We start with a 67-residue minibinder that lays two helices against a mostly helical patch of its target, an SCP2 domain-containing protein from Patulibacter.

Here is the target: MPEPFRSPEELREVIDRLLAAMLRDELLIPRFAHYRVSHELRVTDTDQVLQARSLPPGSAVSGEWHWPETREQRWPVAVRFAMSADVMNRYLHGREPLVLAVARRRIRVSGDVKAALGIIPLRERTTELYEQLVATDYPHLAL

And here is the starting binder: DDDDDELRRRLFAVERIQEILFLVMIRLFESGDDGNEAVIDRIEGALERVHERIEALKEELRRRRRR

Every structure and binding effect you'll meet is predicted from modelled interfaces, not measured.

The binder's first helix sets Phe22 among the target's Val99, Val102, Val113 and Leu117, with Leu23, Met25 and Ile26 packing alongside it. From the second helix, Glu44 and Glu48 form salt bridges to the target's Arg104, and Lys58 forms one to the target's Glu124. Mutations are always in the binder, and the partners I name for them are in the target. Each variant builds on the best design so far, our working design.

We begin with Phe29Ala, Glu44Asp and Lys58Arg. Phe29 rests on Arg105, Glu44 meets Ala103 and Arg104, and Lys58 pairs with Glu124. As a result of these mutations, much predicted affinity is lost. No reliable pose emerges, so I can only suggest that shortening two contact residues removes too much support.

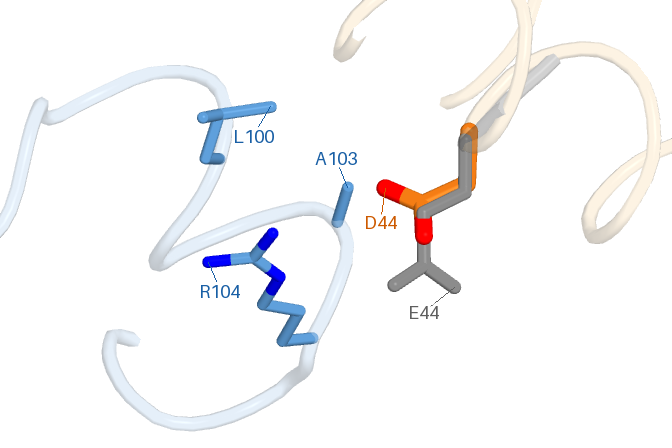
Glu44Asp is overlaid on the earlier pose, old side chain gray and new orange, with target Leu100, Ala103 and Arg104 in blue. The close-ups each come from a single predicted structure, whose polar contacts are dashed; the text follows the consensus of the predictions, so the two can differ.

Next, Gln18Glu, Phe29Ile and Lys58Asn change residues touching Val99, Arg105 and Glu124, respectively. So here's the deal: this variant is predicted to bind far worse. Glu18 stays on Val99, Ile29 only grazes Val102, and Asn58 has no lasting partner. The lost salt bridge and an acid beside a nonpolar surface could both contribute.

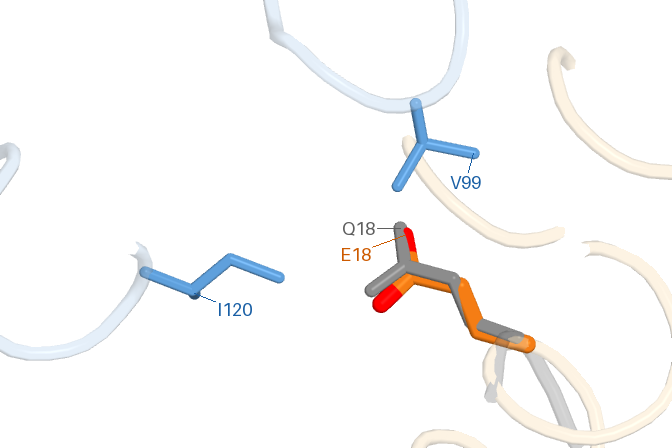
Gln18Glu appears with target Val99 and Ile120.

Now take Glu19Gln and Glu44Trp, where Glu19 lies against Leu117 and Glu44 against Ala103 and Arg104. According to the prediction, binding is far worse than for the working design. The binder sits differently, with Gln19 hydrogen-bonding to the Val102 backbone and Trp44 over on Lys114. Perhaps the original arrangement cannot accommodate so bulky a ring.

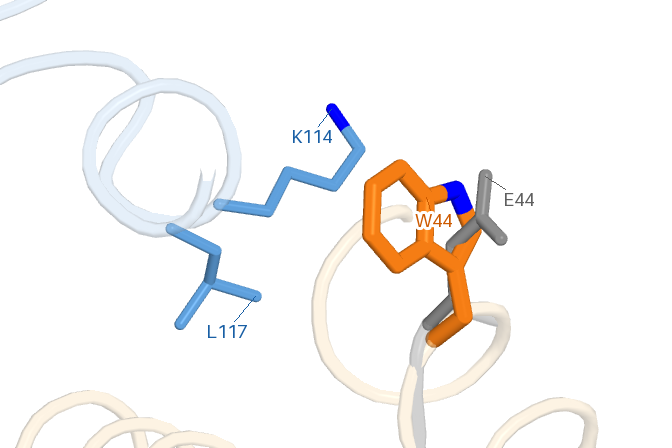
Glu44Trp is shown near target Lys114 and Leu117, with the old binder overlaid on the new pose.

Gln18Arg comes with Gly35Glu. Gln18 touches Val99, while Gly35 has no regular partner. In the computed comparison, this pair outperforms the working design, and we carry both forward. Arg18 reaches Ile120 as well as Val99, although the binder's Leu47 loses its Val99 contact. Glu35 stays off the target. Arginine's long stem may add packing, and replacing glycine may steady the second helix, but we can't separate the two.

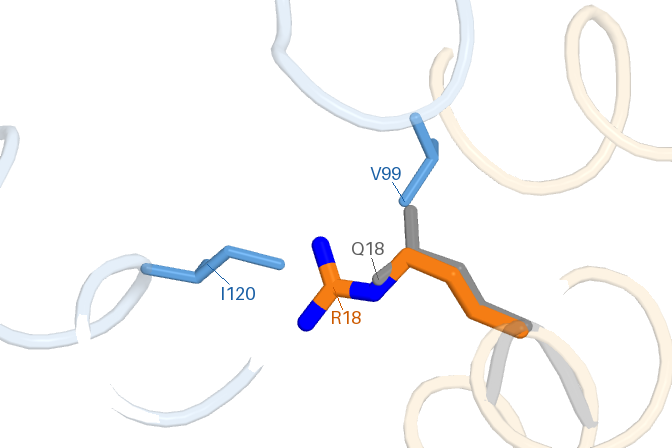
Gln18Arg appears with target Val99 and Ile120.

Consider Leu23Val, Glu44Asp and Arg62Gln. In our updated design, Leu23 touches Val113 and Lys114, Glu44 meets Ala103 and Arg104, and Arg62 pairs with Glu124. The computation gives much weaker binding. The binder cannot be placed with confidence, so shorter reach and lost charge pairing are only possible explanations.

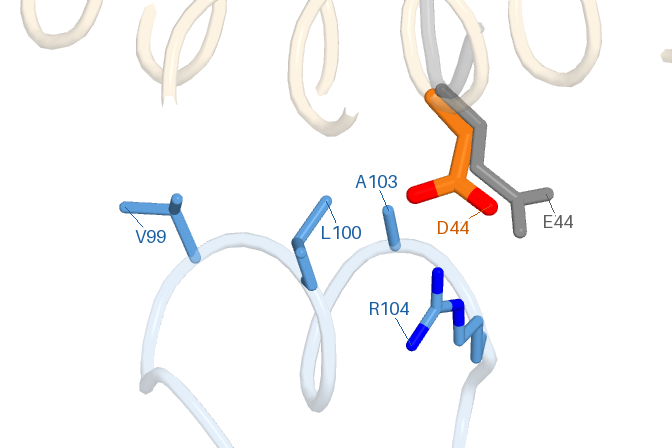
Glu44Asp is overlaid on the earlier pose beside target Val99, Leu100, Ala103 and Arg104.

What about Phe22Ile with Phe29Asp? Phe22 sits in the hydrophobic cluster around Val102 and Val113, and Phe29 leans on Arg105. The modelled interface is likely far worse than the working design's. There is no dependable pose to inspect, but isoleucine plausibly cannot fill the space of the ring at 22.

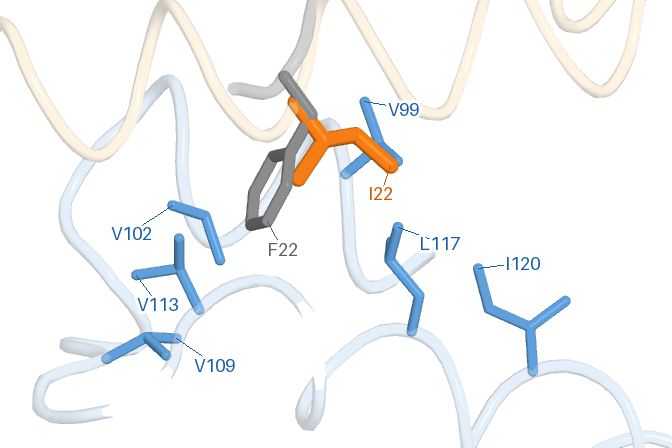
Phe22Ile is shown among target residues including Val99, Val102, Val113 and Leu117.

Glu19Arg and Glu44Ile replace two acids. Glu19 now pairs with Lys114 besides touching Leu117, and Glu44 pairs with Arg104. With these mutations, predicted affinity is lost. Arg19 keeps Leu117 and Ile44 keeps Ala103, but both salt bridges go. A positive charge near the target's Lys114 may add to the cost.

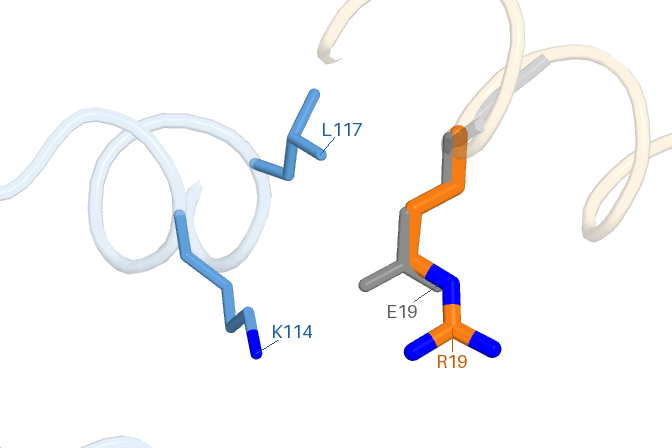
Glu19Arg appears with target Lys114 and Leu117.

Then we have Leu23Tyr and Glu44Gln, changing the contacts with Val113 and Lys114 and with Ala103 and Arg104. Here's how it goes: the variant is expected to bind worse. Tyr23 holds only Val113, while Gln44 touches Ala103 and hydrogen-bonds to Arg105. The binder's Asp41 gains a salt bridge to Arg105, but its Arg18 leaves Ile120. The new polar contacts apparently don't repay the losses.

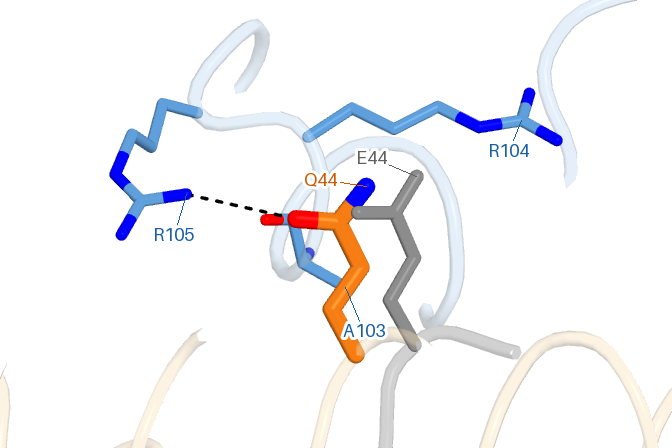
Glu44Gln appears with target Ala103, Arg104 and Arg105.

Our next set is Phe22Ser, Met25Leu and Glu37Tyr. Phe22 occupies the hydrophobic cluster, Met25 covers Val102 and Ala103, and Glu37 pairs with Arg105. The prediction has this variant binding far worse than the working design. It finds no convincing pose, and I suspect that a small, polar serine leaves the cluster uncovered.

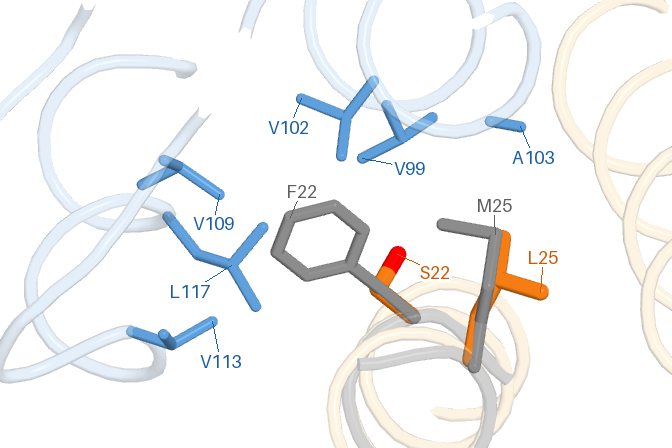
Phe22Ser and Met25Leu are overlaid on the earlier pose near target Val99, Val102, Ala103 and Val113.

Asp5Ala, Phe22Val and Glu44Ile arrive together. Asp5 has no stable target contact, Phe22 fills the cluster, and Glu44 meets Ala103 and Arg104. This set underperforms the working design by a wide computed margin. Its placement is uncertain, but valine is much smaller than phenylalanine and less comfortable in a helix, and either could matter.

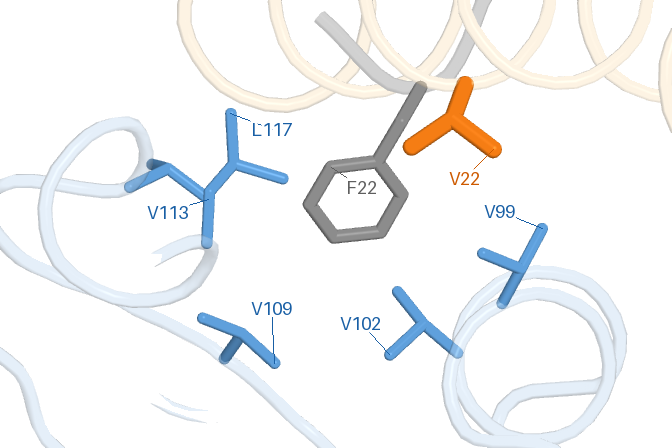
Phe22Val is shown among target Val99, Val102, Val109, Val113 and Leu117.

Glu19Leu and Glu44Asp alter the salt-bridge partners of Lys114 and Arg104. Computed binding is much weaker, with no trustworthy pose. Leucine cannot pair with lysine, and aspartate has less reach and less helix preference than glutamate. The variants carrying Asp44 all fare badly, though each includes other mutations.

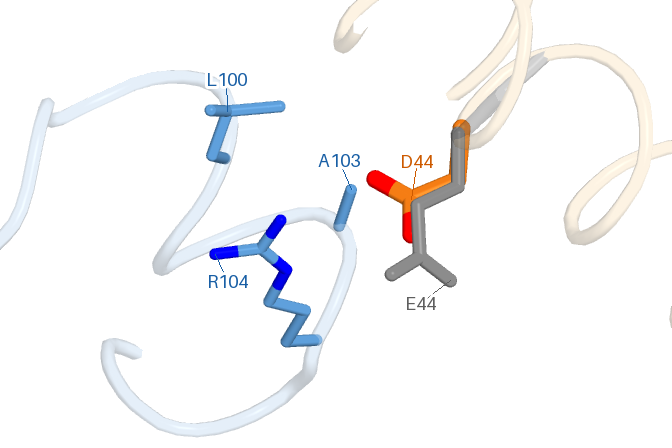
Glu44Asp is overlaid on the earlier pose beside target Leu100, Ala103 and Arg104.

Now consider Phe22Tyr, Phe29Arg and Glu44Ile. The old residues touch the hydrophobic cluster, Arg105, and Ala103 with Arg104, respectively. The modelled interface is likely better than the working design's, so all three are carried forward.

Tyr22 keeps the ring's packing and adds a hydrogen bond to the Val113 backbone. Arg29 hydrogen-bonds to the backbone of Val102 and Ala103 and lies against Ala103 and Arg105, while Ile44 touches Ala103. The binder's Leu47 also regains Val99. The backbone bonds may outweigh both the like charge of Arg105 and the salt bridges lost from binder positions 37 and 44, but no single mutation can claim the gain.

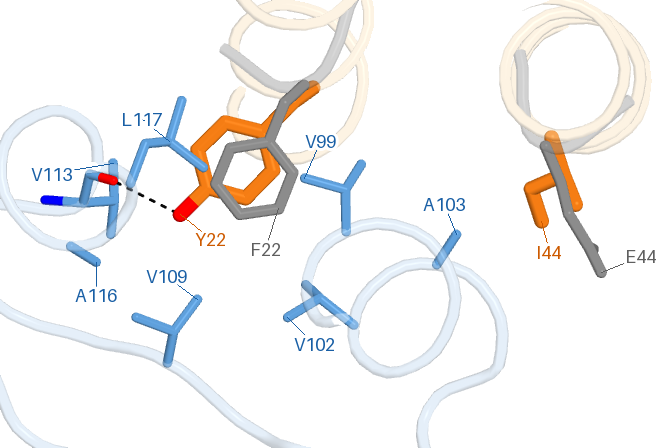
Phe22Tyr and Glu44Ile appear with target residues including Val99, Val102, Ala103, Val113 and Leu117.

Val39Lys and Glu60Gln change second-helix residues that make no sustained contact with the target. As a result of this pair, predicted affinity is neither appreciably gained nor lost, and we keep the working design. The new residues don't engage the target either, which probably explains it.

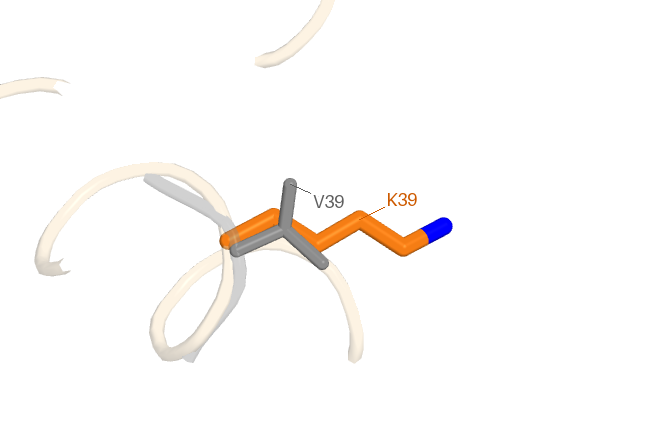
Val39Lys is shown with no target residue near enough to draw.

Next come Tyr22Met and Ile44Ala. Tyr22 fills the cluster and bonds to Val113, and Ile44 touches Ala103. Here's the story: predicted binding is far worse. Ala44 still touches Ala103, and Met22 keeps Val99, Val102 and Leu117, but loses Val113 and the hydrogen bond. The binder's Glu19 and Leu23 also let go of Lys114, suggesting that this whole edge loosens without the ring.

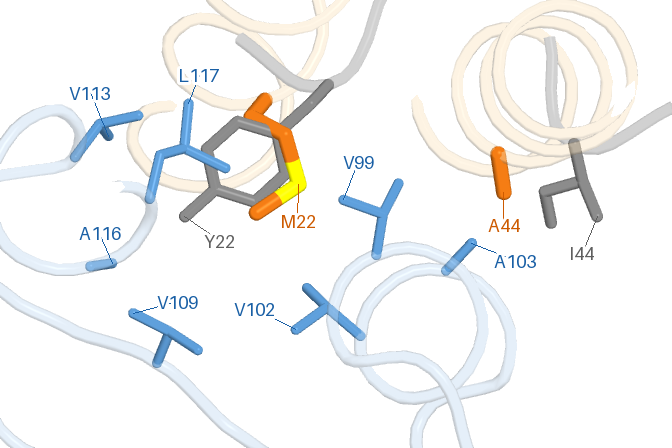
Tyr22Met and Ile44Ala appear with target residues including Val99, Val102, Ala103, Val113 and Leu117.

Take Met25Leu, Asp41Val and Leu47Ile. Met25 covers Val102 and Ala103, Asp41 has no consistent partner, and Leu47 touches Val99. According to the prediction, binding is about the same, so the working design stays. Leu25 keeps only Ala103, Val41 remains unengaged, and Ile47 touches both Val99 and Ala103. These small hydrophobic trades seem to balance.

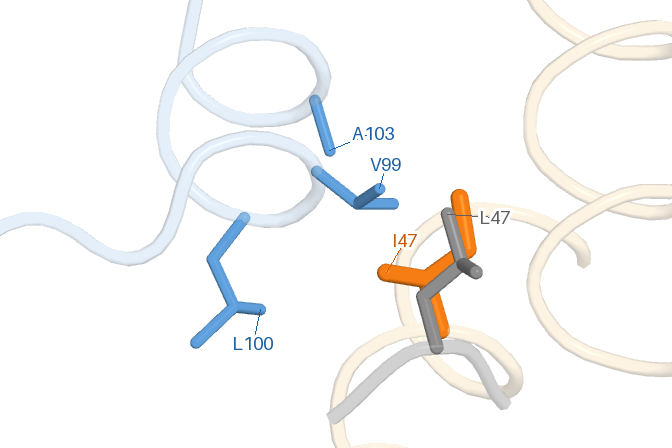
Leu47Ile appears with target Val99, Leu100 and Ala103.

With Tyr22Pro, Leu23Thr and Glu48Ile, we change the ring in the cluster, a contact with Lys114 and a salt bridge to Arg104. The set falls far below the working design in predicted binding. No clear pose results. Proline lacks the aromatic ring and tends to break helices, making it a likely contributor.

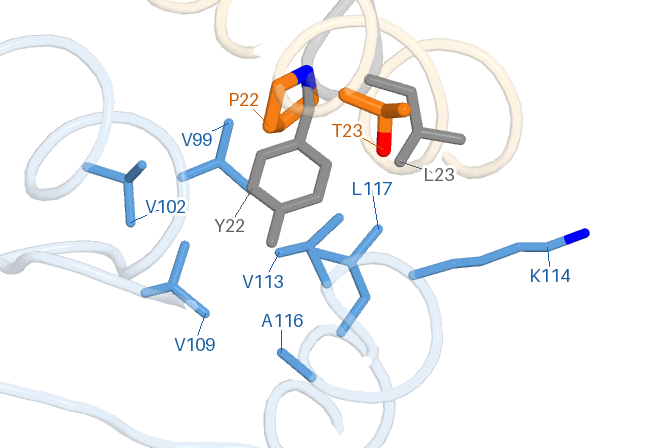
Tyr22Pro and Leu23Thr are overlaid on the earlier pose near target Val99, Val102, Val113, Lys114 and Leu117.

Glu19Lys, Leu47Asn and Glu48Asp replace the partners of Lys114, Val99 and Arg104, respectively. The computation returns much weaker binding. The pose shifts, with Lys19 lying on Leu117 and Ile120, Asn47 still on Val99, and Asp48 disengaged. The binder's Tyr22 slides off Val99 and Val102 toward Leu98, Ala116 and Ile120. The two lost salt bridges may have been keeping the helices in register.

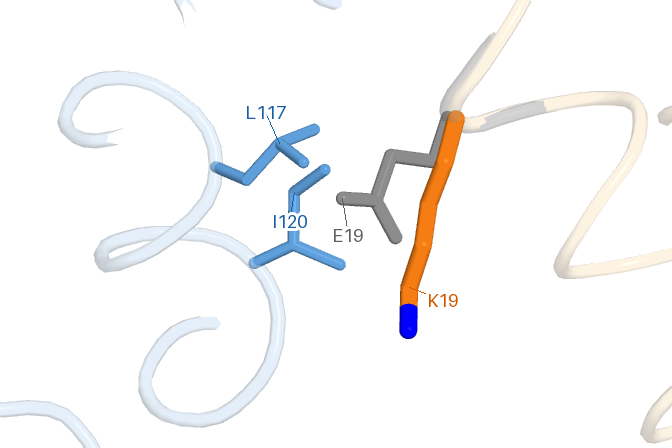
Glu19Lys is shown near target Leu117 and Ile120, with the old binder overlaid on the new pose.

Now take Leu23Met, Arg29Lys and Lys58Arg. Leu23 touches Lys114, Arg29 bonds to the backbone of Val102 and Ala103, and Lys58 just brushes Glu124. The modelled interface is likely worse than the working design's. Met23 touches Val113 and Lys114, and Arg58 grazes Ile120. Lys29 keeps the Ala103 bond but loses the Val102 bond and the packing, while remaining near Arg105. It may pay arginine's charge penalty with less in return.

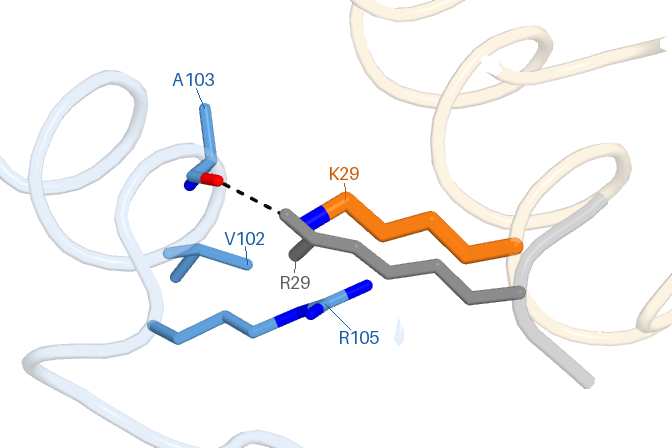
Arg29Lys appears with target Val102, Ala103 and Arg105.

The best design overall therefore carries Gln18Arg, Phe22Tyr, Phe29Arg, Gly35Glu and Glu44Ile. It is predicted to bind far better than the starting design, and its interface is modelled with confidence.

Here is its sequence: DDDDDELRRRLFAVERIREILYLVMIRLRESGDDENEAVIDRIIGALERVHERIEALKEELRRRRRR

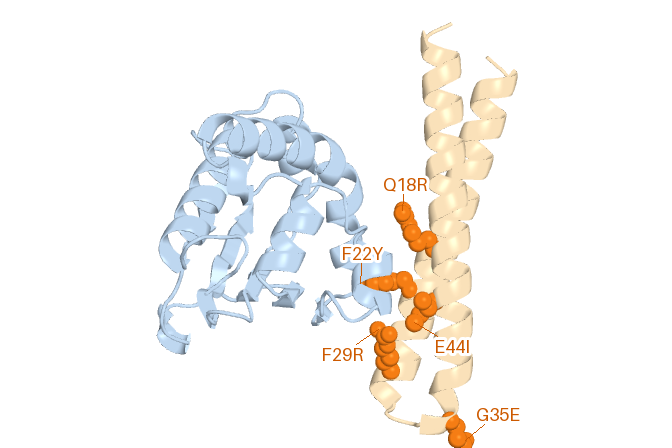
The whole final complex is shown with the target pale blue, the binder pale orange and the side chains that differ from the start as orange spheres.

So what does this target want? Remembering that the mutations always come in groups, we can say the predictions favor an aromatic ring at binder position 22, particularly a tyrosine that covers the hydrophobic cluster and bonds to the target's Val113 backbone. They favor arginine at 29 to reach the backbone of Val102 and Ala103, and arginine at 18 to span Val99 and Ile120. They also favor keeping glutamates at 19 and 48, opposite the target's Lys114 and Arg104.

Around these, the favored design keeps hydrophobic side chains at 23, 25, 26 and 47, with room for similar ones at 25 and 47, and rests His51 on the target's Pro97 and Leu100. Position 44 can trade its salt bridge for isoleucine, at least alongside Tyr22 and Arg29. The predictions steer us away from nonaromatic residues at 22, from giving up the acid at 19 or arginine's reach at 29, and from aspartate at 44 or 48, where the same charge on a shorter side chain does not appear to be enough.